# Nanobody mutations at the interface with a pyridoxamine 5'-phosphate oxidase domain

The target was a pyridoxamine 5'-phosphate oxidase N-terminal domain-containing protein.

Target sequence: MLDPDVRRVLDGTSIAHLATALPDGSPHTVPLWIGTHGDQIVFLTGPGSRKARNLRRDPRLALSIAPADNPFEPVVVRGRVVEWLDGDAAWEIIDQLCTKYTGAPYPRDEERVVAVIEPERQTVGVG

Starting nanobody, numbered sequentially along the chain: QVQLVESGGGLVQPGGSLRLSCAASGFTISEYSMTWVRQAPGKGPEWIATIDKKGSTLYADSTKGRFTISRDNAKNTLYLQMTSLKPEDTALYYCARWEIRGDIPLYYDYRGPGTQVTVSS

Here is the predicted structure of the unmutated complex.
């Protein structure tokens, strides 16, 4: 279950930073759009992206969000990918994410998939 | 250098038609996804239609079946053909260019000043 303060930040328009593990165990991080789907966390990516390859091998991840409009409520989540979506189910979420950040559906120029994340630990900063 | 200039707006009666144009310079429109957006007074921007690099089109439910996005690559121009216009279509209409970097699409950097459409009974 998502903490209400964590959900509020995830449902906003701040950029999240995703940490994954490279094949040798080294950390990898990349900025991305983030959102919620029920009590789970979702993001979109290309199916061959570095983050997708990392997460197919090791599904463990961390997310960090420091909202510019409320810097005293940074959010950190540790969790894992539990499902990958493609096709119409993925595109419904992709369009919802793009609409949240841009007001428009995602352009259909390239293939995209959705990672579905189960949160395991949630931290809200103290300001 | 990159410019988009909209034209073709005006005053029209309900049920009428207009064709909006968006002249592009500084880039080739067929190399990008292109979109129309409108903004009514006191409201946020509303996405209307997108045409992708392959020529495939998407439309907002509010205008589905009434508006058609197209482009003329030889003239480097994007179009919005509007039919069956309603008072609720009154807005400033502008075009924009999409660019996808990694997984994040952006269109706010490359848009025109817009052309006014007013549908009045």
């Amino acid at each position: 279950m998502l903490d209400p303060d964590v959900r509020r930040v995830l449902d906003g328009t701040s950029i999240a930073h995703l940490a994954t593990a490279l094949p040798d165990g080294s950390p990898h991080t990349v900025p991305l759009w983030i959102g919620t789907h029920g009590d789970q966390i979702v993001f979109l990516t290309g199916p061959g992206s570095r983050k997708a390859r990392n997460l197919r091998r090791d599904p463990r991840l961390a997310l960090s969000i420091a909202p510019a409009d409320n810097p005293f409520e940074p959010v950190v989540v540790r969790g894992r990918v539990v499902e990958w979506l493609d096709g119409d189910a993925a595109w419904e979420i992709i369009d919802q994410l793009c609409t949240k950040y841009t007001g428009a559906p995602y352009p259909r120029d390239e293939e995209r998939v959705v990672a579905v994340i189960e949160p395991e630990r949630q931290t809200v900063g103290v300001g | 250098q990159v410019q988009l200039v909209e034209s073709g707006g005006g005053l029209v009666q309900p049920g009428g038609s207009l064709r909006l144009s968006c002249a592009a310079s500084g880039f080739t429109i067929s190399e990008y996804s292109m979109t129309w957006v409108r903004q009514a007074p006191g409201k946020g921007p509303e996405w209307i239609a997108t045409i992708d690099k392959k020529g495939s089109t998407l439309y907002a439910d509010s205008t589905k079946g009434r508006f058609t996005i197209s482009r003329d690559n030889a003239k480097n121009t994007l179009y919005l053909q509007m039919t069956s216009l309603k008072p609720e279509d009154t807005a400033l209409y502008y075009c924009a260019r999409w660019e996808i970097r990694g997984d994040i699409p952006l269109y706010y950097d490359y848009r025109g000043p817009g052309t006014q459409v007013t549908v009045s009974s």

Nothing was measured in a laboratory: each structure was predicted, and each outcome computed from it.

## The face against target residues 102–109

When D52Y/P105W was introduced, binding was predicted to be poorer than for the starting design, which remained the baseline. Binder Asp52, in CDR2, had lain near the like charge of target Asp109, while binder Pro105, in CDR3, had rested against target Trp33, Tyr106 and Pro107. The mutant could not be placed reliably on the target. Either large aromatic ring may have crowded the interface, outweighing any relief of charge repulsion.

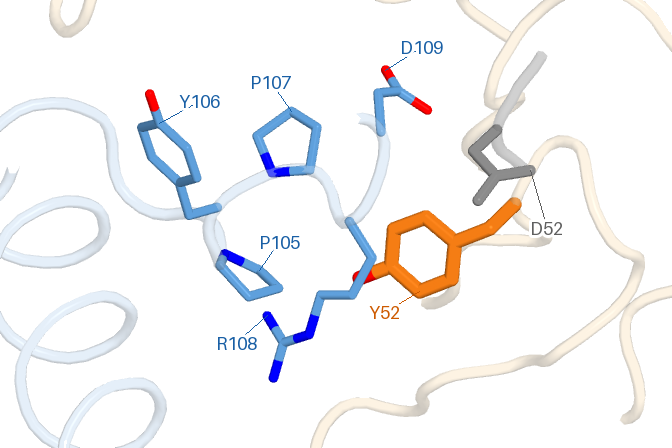
D52Y is shown with the old side chain in gray, the new one in orange and target residues Pro105 to Asp109 in blue. The close-ups each come from a single predicted structure, whose polar contacts are dashed; some don't hold up in repeat predictions, and the text doesn't count them.

W98R was predicted to make the nanobody bind far worse. Binder Trp98, in CDR3, had lain across target Thr102, Ala104 and Pro107, and no dependable complex emerged with arginine in its place. This largely nonpolar patch probably suited a broad ring better than a flexible, charged chain. Tryptophan was retained.

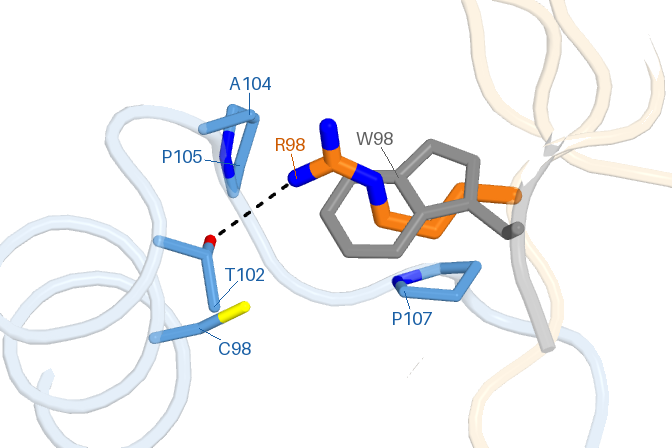
W98R is shown beside target Cys98, Thr102, Ala104 and Pro107.

Against the baseline, S33F gave weaker computed binding and was dropped. Binder Ser33, in CDR1, had formed a hydrogen bond with target Asp109. Phenylalanine has no hydroxyl and needs much more room, but the mutant's position was too uncertain to show which difference mattered.

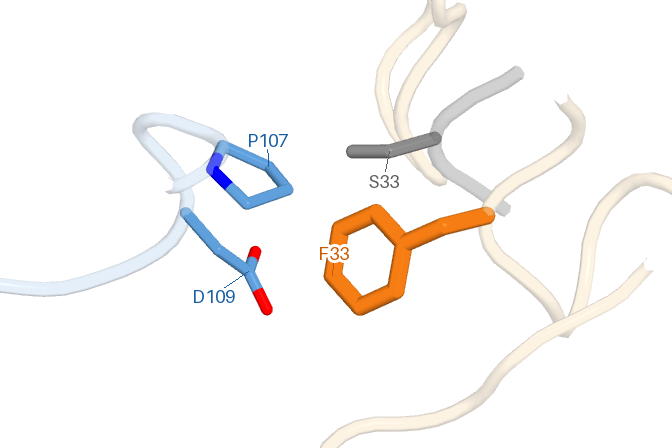
S33F is shown with target Pro107 and Asp109.

## The CDR3 tip and the flanking loops

With L58Q/I104D, binding was expected to be better, and this design became the baseline. In CDR2, binder Leu58 had only grazed target Tyr106 and Arg108, whereas Gln58 settled against target Pro105. In CDR3, binder Ile104 had leaned on target Trp33, whereas Asp104 just reached target Lys51 and Arg112.

Neighboring contacts shifted too: binder Asp103 left target Thr45, losing a hydrogen bond, and met Ser49, while binder Leu106 gained contact with target Tyr106. An acid near two basic residues may have favored a rearranged loop, although neither mutation could be credited alone.

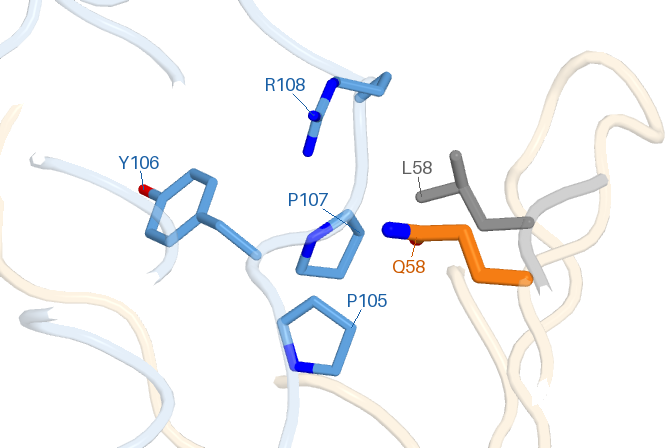
L58Q is shown alongside target Pro105, Tyr106, Pro107 and Arg108.

S33K/G102Y made the modelled binding far worse and was not kept. Binder Ser33 had touched target Pro107 and hydrogen-bonded to Asp109, and the backbone of binder Gly102, in CDR3, had bonded to target Arg112. No convincing arrangement was found for the mutant. Both mutations enlarged small residues, so crowding was plausible, as was the loss of a backbone shape that glycine permits.

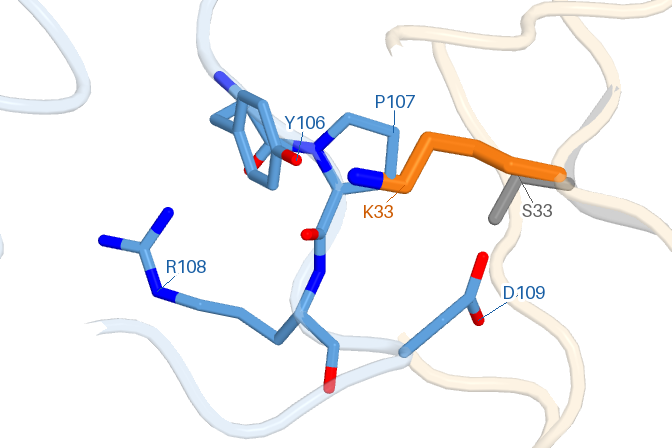
S33K is laid onto the earlier design's pose, near target Tyr106 to Asp109.

Relative to the baseline, Q58D/L106I was also far worse in predicted binding and was discarded. Binder Gln58 had contacted target Pro105, and binder Leu106 target Tyr106, but their replacements could not be located with confidence. Aspartate may have set a charge against a nonpolar ring, or isoleucine, which branches nearer the backbone, may have fitted the tyrosine poorly.

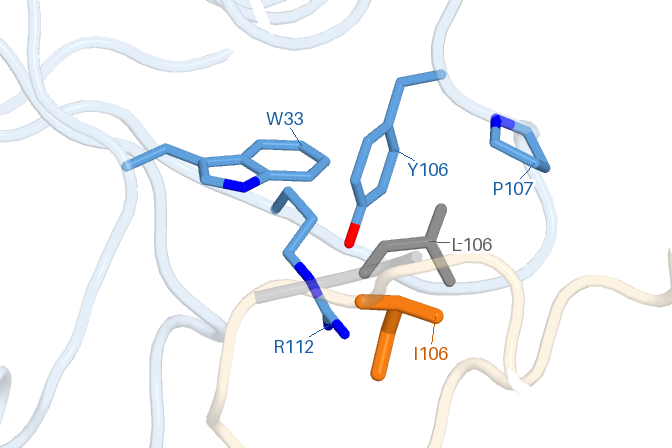
L106I is shown among target Trp33, Tyr106, Pro107 and Arg112.

When S33Y/Q58V was made, binding was expected to be much poorer, and the baseline stood. The mutations replaced the binder's small serine beside target Pro107 and Asp109 and shortened the side chain that had reached target Pro105. The resulting complex was uncertain. Bulk at position 33 would fit the S33F result, although valine could also have contributed.

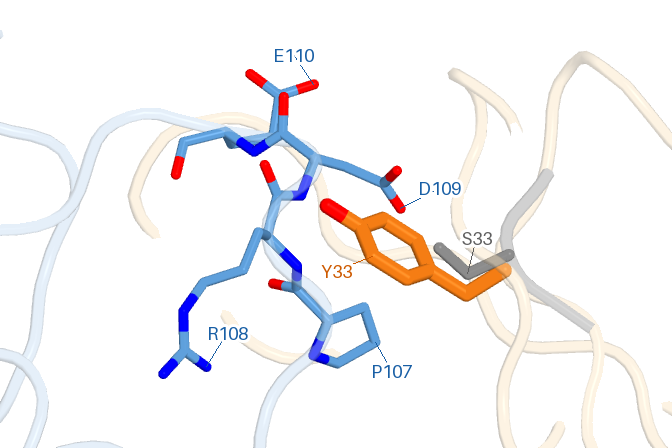
S33Y is superimposed on the earlier design's pose, beside target Pro107 to Glu110.

K53R/D103E was predicted to leave binding about the same and was not adopted. In CDR2, binder Arg53 kept lysine's contacts with target Asp109 and its salt bridge to Glu110, and added a salt bridge to Asp109. In CDR3, binder Glu103 stayed against target Ser49 and gained a hydrogen bond to the Arg50 backbone. Binder Asp52 and Tyr108 also picked up contacts with target Asp109 and Thr102, respectively. Both mutations preserved charge, but the contacts did not explain why these additions brought no benefit.

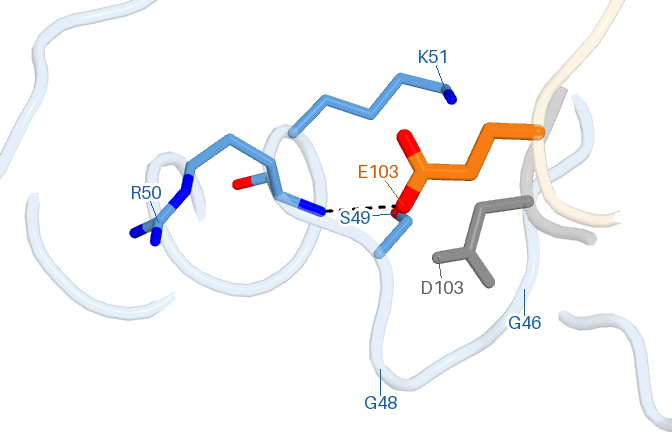
D103E is shown with target Gly46, Ser49, Arg50 and Lys51.

## Contacts around target Pro107 and Asp109

Compared with the baseline, W98M was computed to bind far worse and was set aside. Binder Trp98 had covered target Cys98, Thr102, Ala104 and Pro107, and the methionine variant had no trustworthy placement. Since a nonpolar replacement fared badly, as arginine had, the site probably required the breadth and rigidity of the indole ring as well as its hydrophobicity.

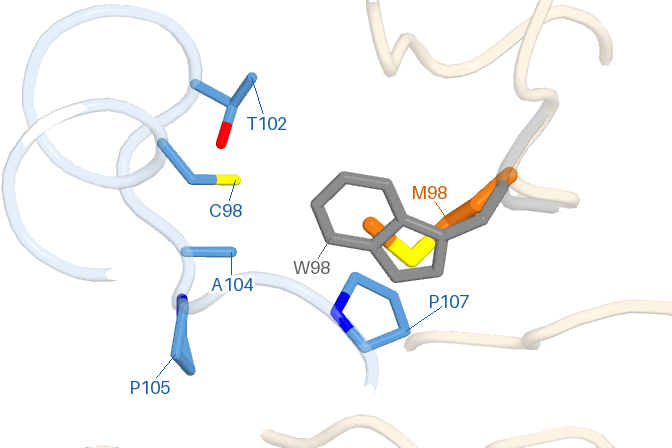
W98M is shown against target Cys98, Thr102, Ala104 and Pro107.

With D52S, binding was predicted to be far better, and the mutation was carried forward. Binder Asp52 had held a negative charge close to target Asp109. Ser52 instead hydrogen-bonded to that residue and to the backbone of target Arg108. Nearby, binder Lys54 came against Asp109 and formed backbone hydrogen bonds with it. This single mutation probably helped by exchanging repulsion for a small hydrogen-bond donor, letting CDR2 close onto the target loop.

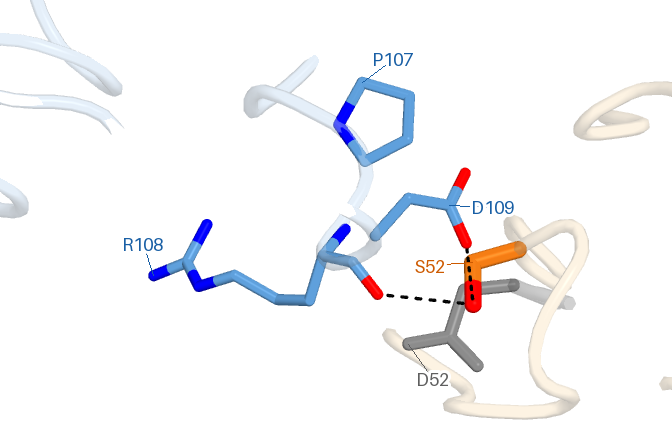
D52S is shown next to target Pro107, Arg108 and Asp109.

S33A/P105L made the nanobody bind better in the prediction and became the next baseline. Binder Ala33 stayed against target Pro107 but gave up serine's hydrogen bond to Asp109. Binder Leu105 met target Pro31, Leu32 and Trp33, as proline had in the preceding baseline. Elsewhere, binder Ser52 gained contact with target Arg108, binder Asp104 met and hydrogen-bonded to target Thr45, and binder Asp103 lost a bond to the target Gly46 backbone.

Leucine may have filled the nonpolar patch more fully, although the two mutations were not separated. The tolerance of alanine suggested that smallness mattered more than a hydroxyl at position 33.

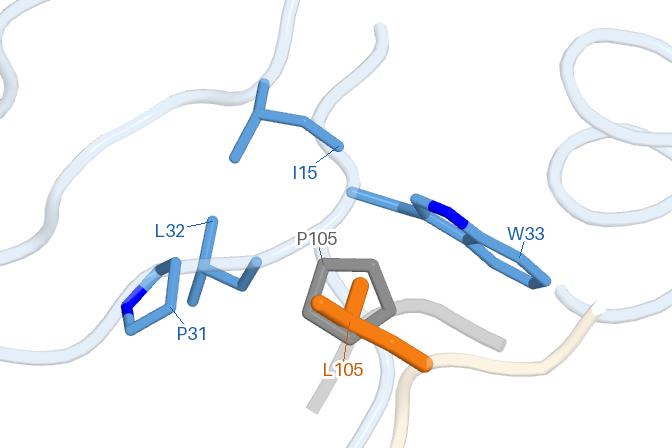
P105L is shown with target Ile15, Pro31, Leu32 and Trp33.

## Contacts at target Arg108 and Thr102

Against this baseline, S56E was about equivalent in computed binding and was not retained. Binder Ser56, in CDR2, had scarcely reached target Arg108. Glu56 lay against it but formed no salt bridge, so proximity to an opposite charge apparently added little.

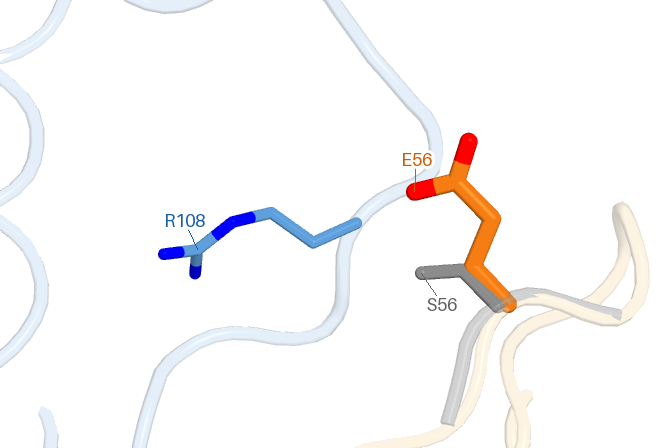
S56E is shown beside target Arg108.

When S52R/Y108R was introduced, binding was expected to be far poorer, and the baseline was kept. Binder Arg52 lay along target Pro107, Arg108 and Asp109, but lacked serine's hydrogen bonds and brought a like charge close to Arg108. In CDR3, binder Tyr108 had covered target Thr102 and Ala104 and bonded to the Thr102 backbone, whereas arginine merely brushed Thr102.

Binder Thr50 and Lys54 also lost their packing against target Pro107 and Asp109, respectively, and binder Gln58 lost its bond to the target Tyr106 backbone. Repulsion and disturbed packing may both have contributed.

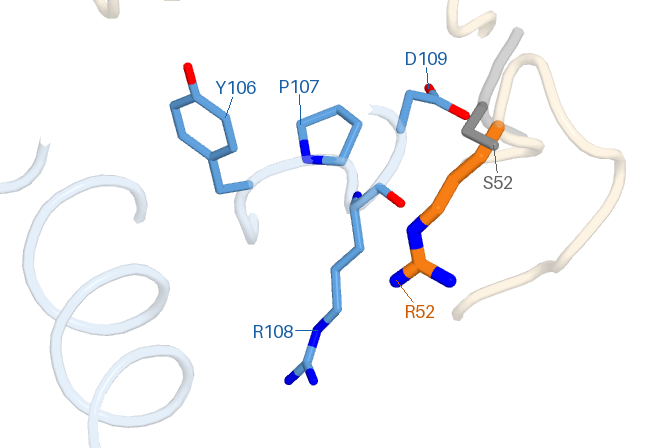
S52R is shown along target Tyr106, Pro107, Arg108 and Asp109.

Y108M was predicted to make no appreciable difference to binding, and tyrosine stayed. Binder Met108 preserved the contacts with target Thr102 and Ala104 without the hydrogen bond to the Thr102 backbone. Covering this surface therefore seemed more important than the bond.

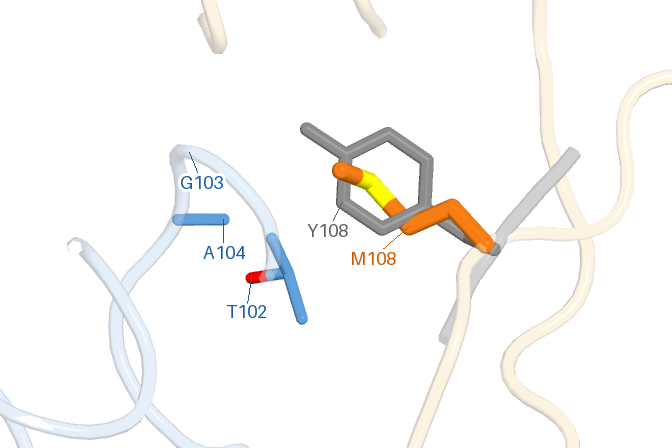
Y108M is shown with target Thr102, Gly103 and Ala104.

Relative to the baseline, Q58Y had worse modelled binding and was dropped. Binder Gln58 had rested on target Pro105 and hydrogen-bonded to the Tyr106 backbone. Tyr58 instead contacted target Arg108 and bonded to its backbone, while binder Ser52 lost its packing there. The ring may have competed with a neighbor while abandoning glutamine's own site.

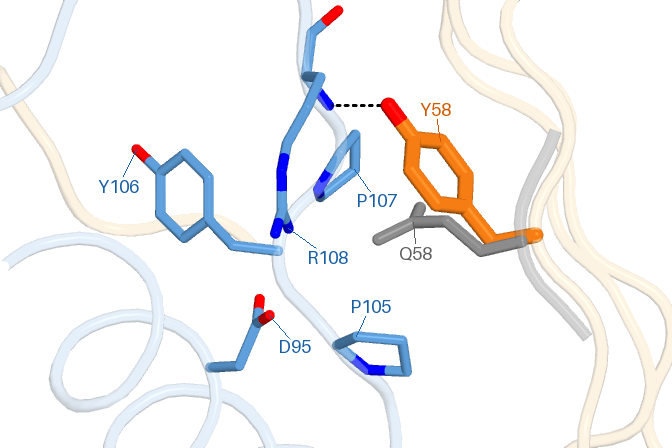
Q58Y is shown near target Asp95 and Pro105 to Arg108.

## The interface as a whole

The best design carried S33A/D52S/L58Q/I104D/P105L. Its interface was modelled with confidence, and its predicted binding was far better than that of the starting nanobody.

Final sequence: QVQLVESGGGLVQPGGSLRLSCAASGFTISEYAMTWVRQAPGKGPEWIATISKKGSTQYADSTKGRFTISRDNAKNTLYLQMTSLKPEDTALYYCARWEIRGDDLLYYDYRGPGTQVTVSS

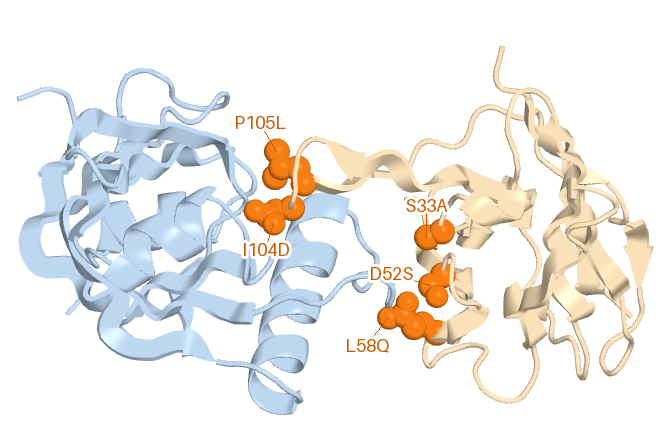
The whole final complex is shown with the target in pale blue, the binder in pale orange and the side chains that differ from the start as orange spheres.

The predictions favored a binder that followed target residues 102–110 closely. Binder Trp98 supplied a broad aromatic surface, supported by framework Trp47, by Thr50 and by tyrosine or methionine at 108. Around target Asp109, they favored a small, neutral hydrogen-bond donor at binder position 52 and a small residue at 33, accompanied by Lys54 and a basic residue at 53 paired with target Glu110. Glutamine suited binder position 58, where it reached the target backbone.

At the CDR3 tip, the favored design placed an acid at 104, hydrogen-bonded to target Thr45 and Gly46 and salt-bridged to Lys51 and Arg112, the site first held by binder Asp103. Nonpolar binder Leu105 and Leu106 lay against target Trp33, although these three positions were only ever mutated alongside others. The predictions argued against replacing binder Trp98, adding bulk at 33, placing either charge at 52 or putting tyrosine at 58, and extra contacts alone did not ensure a gain.